User: The target is the KH type-2 domain of small ribosomal subunit protein uS3c from Cyanidium caldarium.

Target sequence: IRDYIFTNLLRASISRIQINRQFNQVELQLHTSRPGVIIGRSGTGIDSLKRNVKNLLSKQSQLKINIIDVT

Starting minibinder: PSRRVRRIARSLEKILRRFEDVVENAHKYSRDELIREHEEIARSLDKVNNKALRALKKALKKGDPDIEELIRILIHIDIASGIVAGILERLRN

The predicted pose of the binder on its target:
Amino acid sequence: IRDYIFTNLLRASISRIQINRQFNQVELQLHTSRPGVIIGRSGTGIDSLKRNVKNLLSKQSQLKINIIDVT
Amino acid sequence: PSRRVRRIARSLEKILRRFEDVVENAHKYSRDELIREHEEIARSLDKVNNKALRALKKALKKGDPDIEELIRILIHIDIASGIVAGILERLRN
């Protein structure tokens, strides 16, 4: 049984990423047909991403991540 | 995308193919071997994650068009890492 559906699901989960940058705010709008895959069962799926990207920004910058279901 | 971002994407692709191979052939491994294989995959994902974060830091300073692809790469790494962590939790318990 081949499992490259697994790989395709990972790659096809996000159709578009909008990045809005203002003075002290960065907003990521993640357009996905599979929001459950991105969020995960416990809702922690993007916490690591949020922390890591927040750490790249200035300490006063705010990071907001929105998941937009396009299905 | 830049040559650097393409290299990061290819590194991720190799890790994901290895991950698929281990999952598909899991019946050929002992429990301890599966734990070791998934730990190696997790370490590899962490290394590519750090490379992608360094590239993203640079792209953010320049306003580089690579920002979108790097965010996509990081999201895929996070999803894969979560799956590996879940598998490791079940194997160890």
């Amino acid at each position: 049984i081949r499992d490259y559906i697994f790989t395709n699901l990972l790659r096809a989960s996000i159709s578009r990423i909008q990045i809005n940058r203002q003075f002290n705010q960065v907003e990521l709008q993640l357009h996905t047909s599979r929001p459950g895959v991105i969020i995960g069962r416990s809702g922690t799926g993007i916490d690591s991403l949020k922390r890591n990207v927040k750490n790249l920004l200035s300490k006063q910058s705010q990071l907001k991540i929105n998941i937009i279901d396009v299905t | 995308p830049s040559r650097r971002v393409r290299r990061i994407a290819r590194s991720l692709e190799k890790i994901l193919r290895r991950f698929e191979d281990v999952v598909e052939n899991a019946h050929k491994y002992s429990r301890d071997e599966l734990i070791r294989e998934h730990e190696e995959i997790a370490r590899s994902l962490d290394k590519v994650n750090n490379k992608a974060l360094r590239a993203l830091k640079k792209a953010l300073k320049k306003g580089d068009p690579d920002i979108e692809e790097l965010i996509r790469i990081l999201i895929h790494i996070d999803i894969a890492s979560g799956i590996v962590a879940g598998i490791l939790e079940r194997l160890r318990n």

How does this design sit on the target?

Advisor: Binder helix 3 lays I71, I75 and I79 across a hydrophobic surface that includes target L10, I14, I17, L28 and L30. Helix 1 reaches target F6 and R11, while helix 2 gathers around target L56. These structures and all effects on binding come from computational prediction, not measurement.

User: The first round is D78A+I83Y. Does it bind more tightly or more loosely than the start?

Advisor: More tightly, by prediction, so both mutations carry forward. Binder D78 hydrogen-bonds to the backbone of target L49, whereas A78 rests against target G45. Y83 keeps the isoleucine's contact with target F6. Removing a charge beside a nonpolar surface may help, but neither mutation is tested alone.

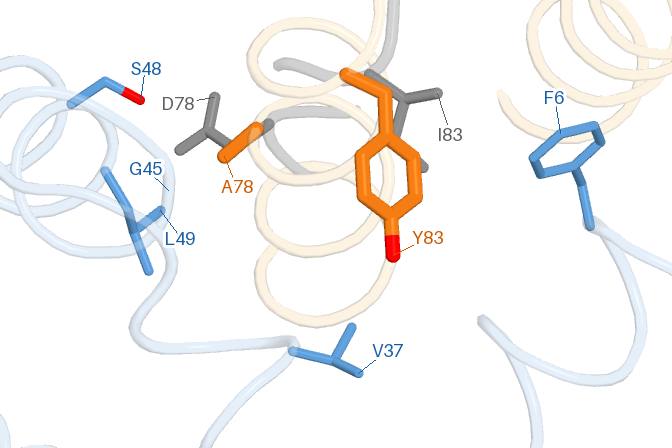
D78A+I83Y near target F6, G45 and L49, with old side chains gray, new ones orange and target residues blue. Only one of the repeated predictions is pictured each time, with dashes for its possible hydrogen bonds; a bond that most other predictions lack is treated as absent in the text.

User: Does A78G make the association less stable?

Advisor: Yes, predicted stability falls. Glycine only grazes target T44 and G45, and contacts with target L10 and L56 are lost elsewhere. Alanine's methyl group probably fills a small space and steadies the helix.

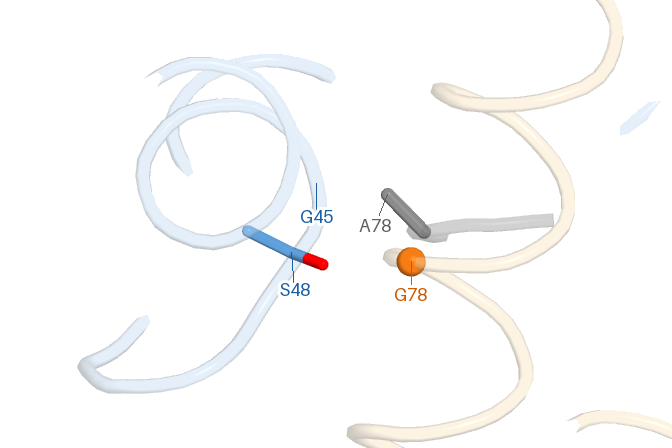
A78G near target G45 and S48.

User: My colleague thinks L53M+I79Y binds more poorly than the best design so far. Does it?

Advisor: Yes, far more poorly in the prediction. Binder L53 normally touches target N52 and L56, and I79 meets target L10, V37 and I38. Tyrosine may crowd that patch, but the variant cannot be placed reliably, so the cause stays open.

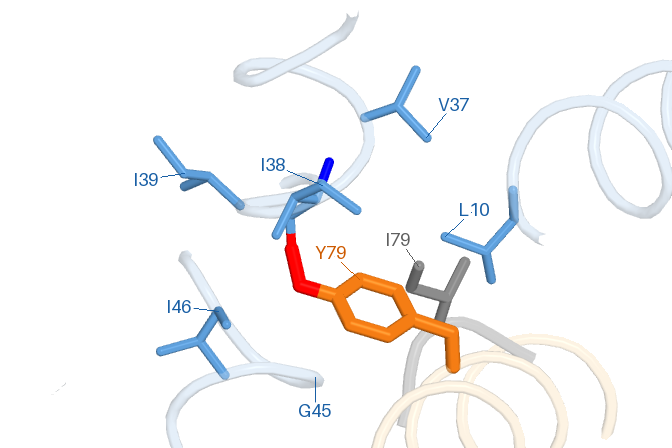
I79Y near target L10, V37 and I38.

User: Is E20V a tighter or a looser binder?

Advisor: Looser, as modelled. Binder E20 hydrogen-bonds to the backbone of target I5 and leans on target F6. Valine makes no lasting contact and the binder shifts, plausibly because a short nonpolar side chain cannot replace that bond.

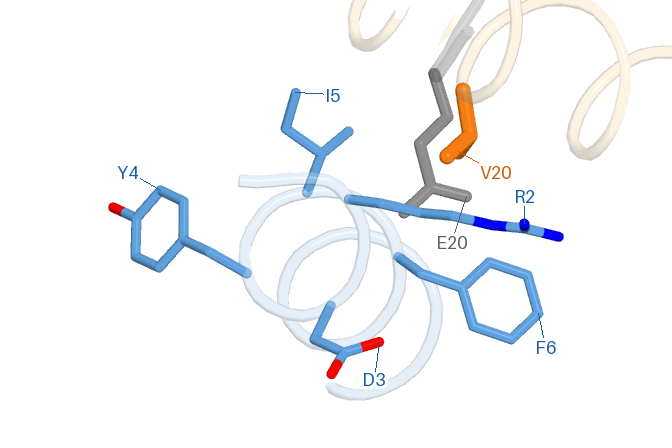
E20V near target Y4, I5 and F6.

User: Does E20Y destabilize the complex?

Advisor: Yes, it is predicted to. Tyrosine finds target L9 but gives up the bond to target I5, and binder E68 and I71 leave target I17. Added bulk seems a poor substitute for glutamate's polar contact.

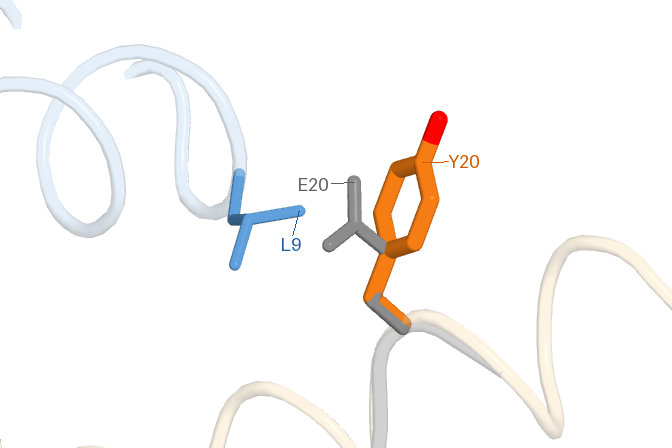
E20Y near target L9, with the old binder laid onto the new pose.

User: Would my colleague be right to expect poorer binding from E13R+L60Y?

Advisor: Yes, the prediction agrees. R13 loses glutamate's salt bridge to target R11. Y60 lies against target R21 and L57, but without the earlier backbone hydrogen bond to that arginine. Either loss could matter.

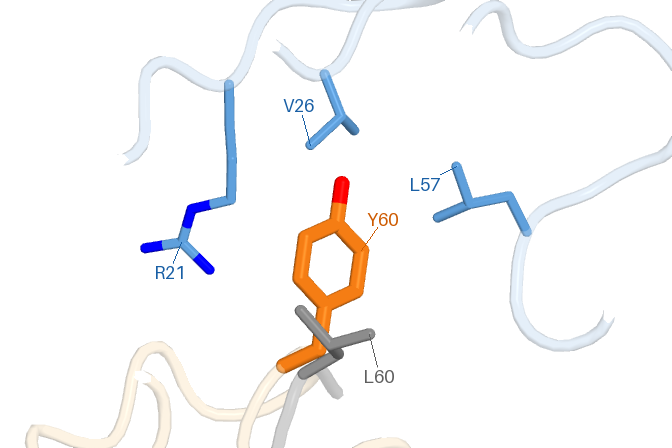
L60Y near target R21, V26 and L57.

User: Does binder mutation L56Y tighten or loosen binding?

Advisor: It loosens predicted binding greatly. The binder's leucine nestles against the target's own L56, and with tyrosine no dependable arrangement emerges. The ring may be too large for the space.

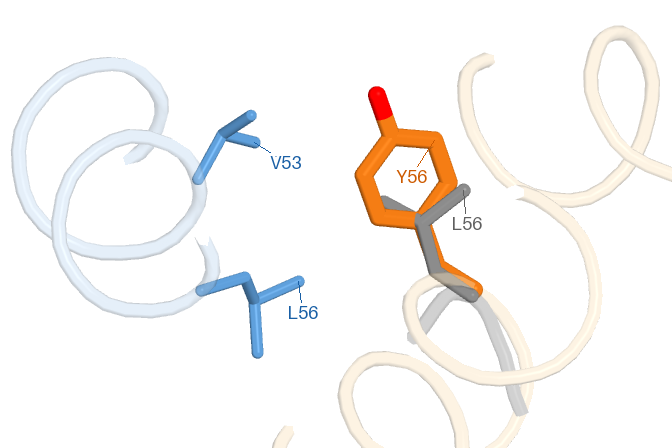
Binder L56Y near target V53 and L56, with the variant laid onto the earlier pose.

User: Is the association less stable with R72M+H76Y?

Advisor: Yes, much less, by computation. Binder R72 and H76 hydrogen-bond to the target backbone at I14 and L10, respectively. Disturbing both may unseat helix 3, though the variant's placement is too uncertain to tell.

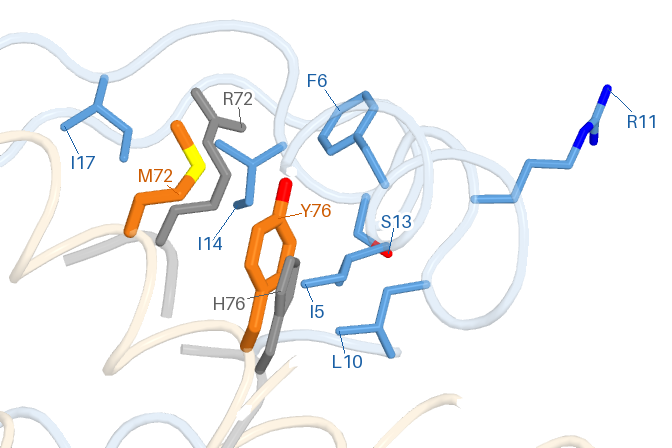
R72M+H76Y near target L10, R11, I14 and I17.

User: My colleague suspects N49E+I79V weakens binding. What is your view?

Advisor: Predicted binding is comparable, and the pair is not kept. Binder N49 only brushes target N52, while E49 hydrogen-bonds to it. V79 retains target L10 and V37 but loses I38, which binder I75 picks up. Gains and losses may cancel.

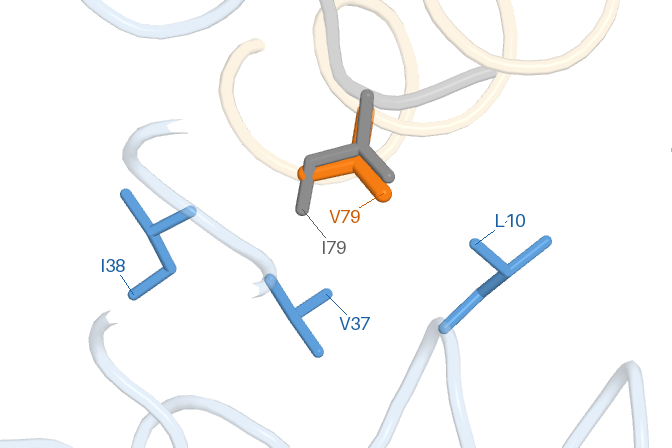
I79V near target L10, V37 and I38.

User: Is R72K tighter or looser than the best design so far?

Advisor: Looser, in the prediction. Lysine keeps the positive charge and the contact with target I17, but drops the hydrogen bond to the backbone of target I14. That suggests arginine's reach and bonding geometry matter beyond its charge.

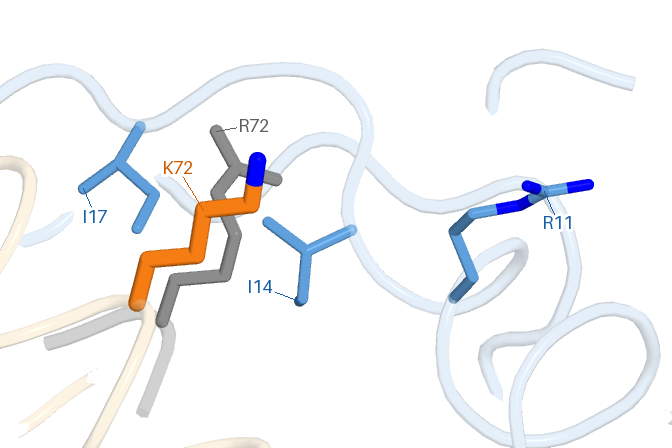
R72K near target R11, I14 and I17.

User: Does E68M+I75V make the complex less stable?

Advisor: Yes, modelled stability drops. Binder position 68 moves from target I17 to I19, and position 75 trades target I14 for I17. The binder shifts, losing the bond from its L60 backbone to target R21. Valine may underfill the hydrophobic centre, but its effect is not isolated.

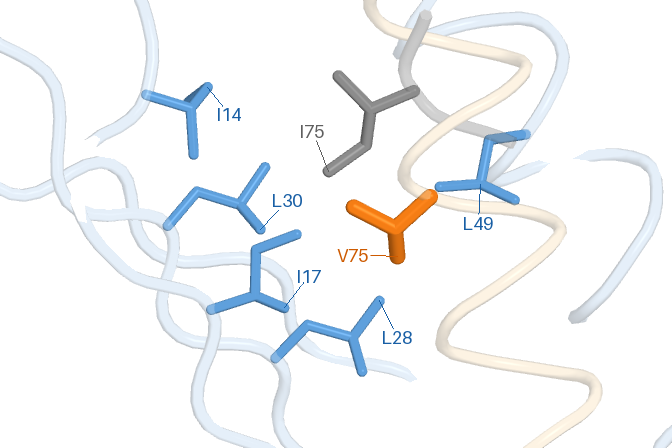
I75V near target I14, I17, L30 and L49.

User: Is V23Y+I79W a poorer binder, as my colleague believes?

Advisor: Yes, it is predicted to be far poorer. Y23 reaches target R2, I5 and F6, where valine has no steady partner. W79 exchanges target L10 and I38 for I5 and L9, and hydrogen-bonds to the backbone of target V37. These contacts do not readily explain so large a drop.

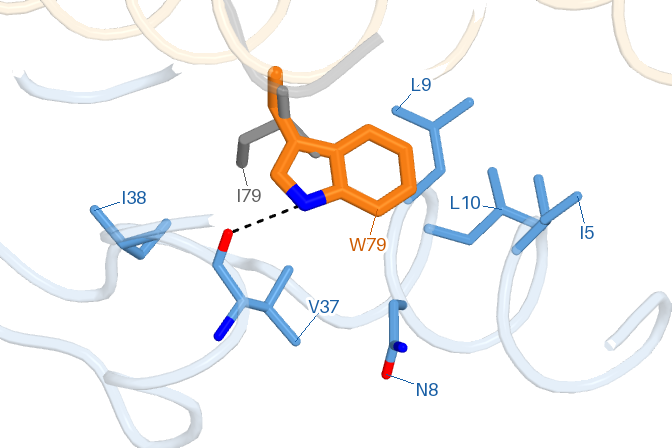
I79W near target I5, L9, L10, V37 and I38.

User: Which way does L53I+R72W move affinity?

Advisor: Sharply down, by prediction, with no trustworthy bound structure. Tryptophan cannot mimic arginine's bonding geometry at target I14, and isoleucine may fit less well against target N52 and L56. Either could be responsible.

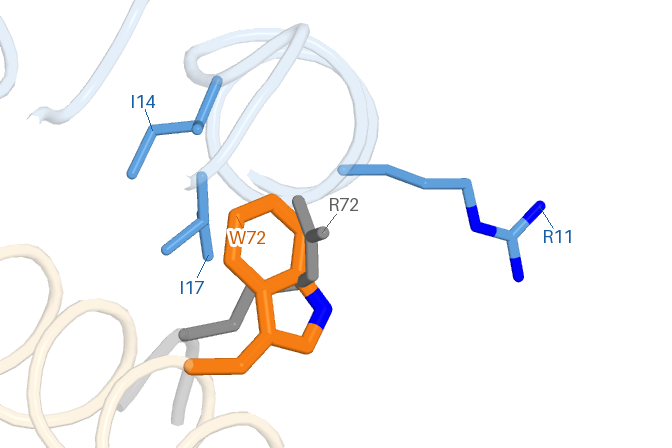
R72W near target R11, I14 and I17.

User: Does E20K+L60V cost the complex stability?

Advisor: Yes, the computed loss is large, and the binder's position becomes uncertain. Both original residues hydrogen-bond to the target, E20 to its I5 and L60 to its R21. Harm from replacing glutamate would fit the earlier rounds, though L60V may contribute.

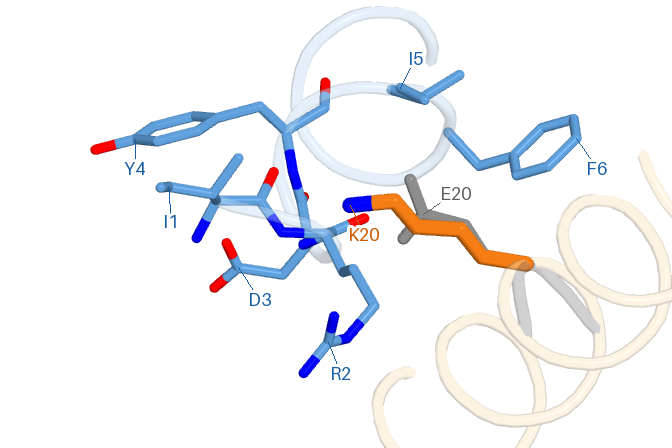
E20K near target R2, I5 and F6, with the variant laid onto the earlier pose.

User: My colleague expects H76Y+Y83M to bind more poorly. Do you agree?

Advisor: Yes, going by the prediction. Y76 still touches target L10 and R11, but its hydrogen bond moves from the backbone of the former to that of the latter. M83 stays on target F6. Histidine's bond may be better placed, but the pair does not prove it.

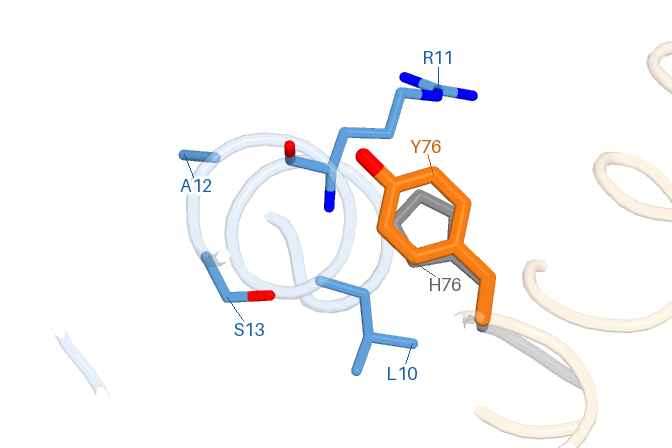
H76Y near target L10 and R11.

User: Is E68D tighter or looser?

Advisor: Far tighter, as predicted, and it becomes the best design so far. Binder E68 rests on target I17, whereas D68 touches target I19 and forms a salt bridge with target R21. The binder shifts: its F19 moves from target F6 to L9, and its E20 bonds to the backbone of target N8. The shorter acid appears to favor a different seating, so the gain may extend beyond the salt bridge.

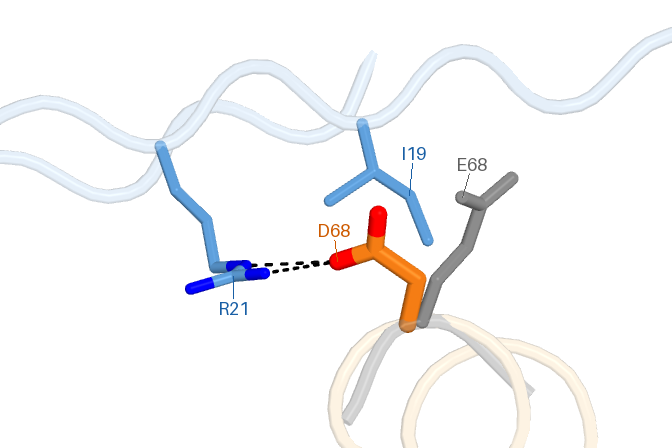
E68D near target I19 and R21, with the old binder laid onto the new pose.

User: Does L60Y+I67V make that association less stable?

Advisor: Yes, in the model. Y60 keeps target L57 but loses leucine's contact with target L56, while V67 still touches target R21. Leucine may fit this patch better, although L60Y never appears alone.

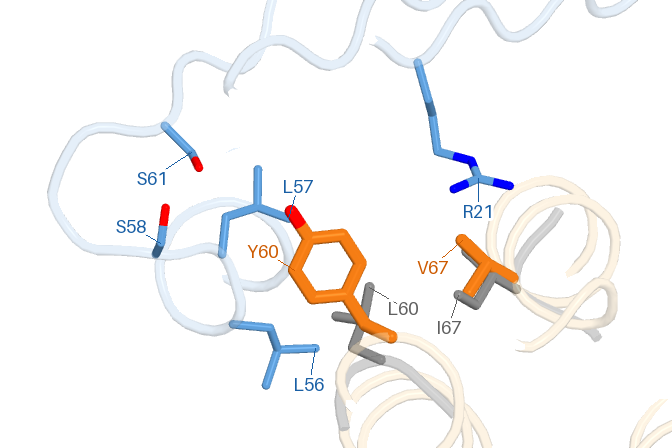
L60Y+I67V near target R21, L56 and L57.

User: Is my colleague right that E69W+I79V weakens binding?

Advisor: Yes, predicted binding is much weaker. Binder position 69 switches from target I1 to F6, and V79 keeps target I38 but loses L10 and I14. The earlier pair containing I79V is tolerated, so either tryptophan or the new seating may make the difference.

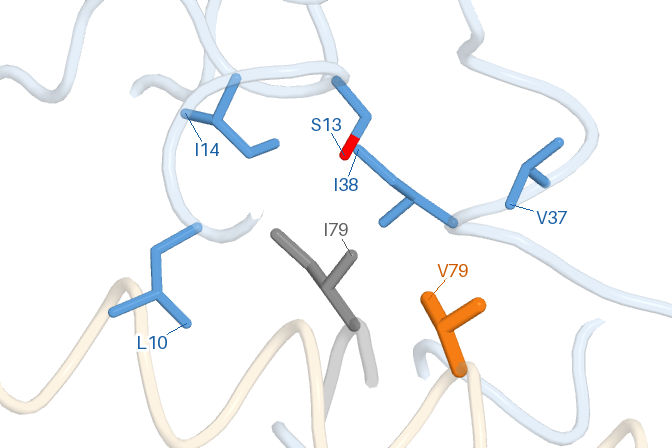
I79V near target L10, I14 and I38.

User: Does I71L+Y83M give a tighter or a looser binder?

Advisor: A tighter one, by prediction, and both mutations are kept. L71 retains target I19 and trades target L28 for V53. M83 gives up tyrosine's hydrogen bond to target S13, keeps target L9 and V37, and adds L10. Flexible methionine may suit that nonpolar patch, but L71 could equally account for the gain.

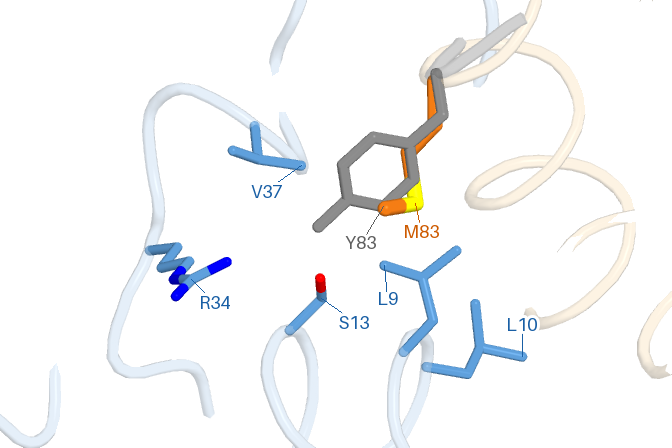
Y83M near target L9, L10, S13 and V37.

User: Which design is best overall?

Advisor: The one carrying E68D+I71L+D78A+I83M relative to the start. It is predicted to bind far better, with a confidently modelled interface.

Final sequence: PSRRVRRIARSLEKILRRFEDVVENAHKYSRDELIREHEEIARSLDKVNNKALRALKKALKKGDPDIDELLRILIHIAIASGMVAGILERLRN

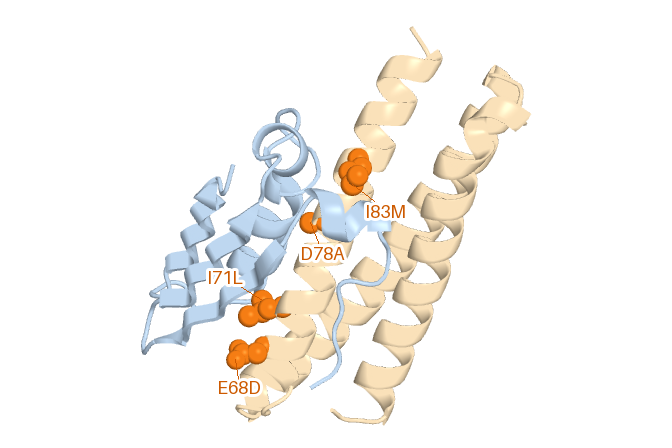
The final complex, with the target pale blue, the binder pale orange and side chains that differ from the start as orange spheres.

User: What does this target want from a binder?

Advisor: The predictions favor an aliphatic face on binder helix 3. L71 meets target I19 and V53, I75 covers target I17, L28 and L30, and I79 and M83 share the patch around target L10. A small alanine at binder position 78 fits against target G45, while binder leucines 53, 56 and 60 surround target L56.

Around that core, they favor precise polar contacts: binder D68 paired with target R21, and binder E20, R72 and H76 bonding to the target backbone, at N8, I17 and Y4 in the final model.

They disfavor glycine at binder position 78, tyrosine at 56, lysine at 72, and valine or tyrosine at 20. Large aromatics at 60, 72, 76 and 79 also look risky, though that evidence comes only from paired mutations.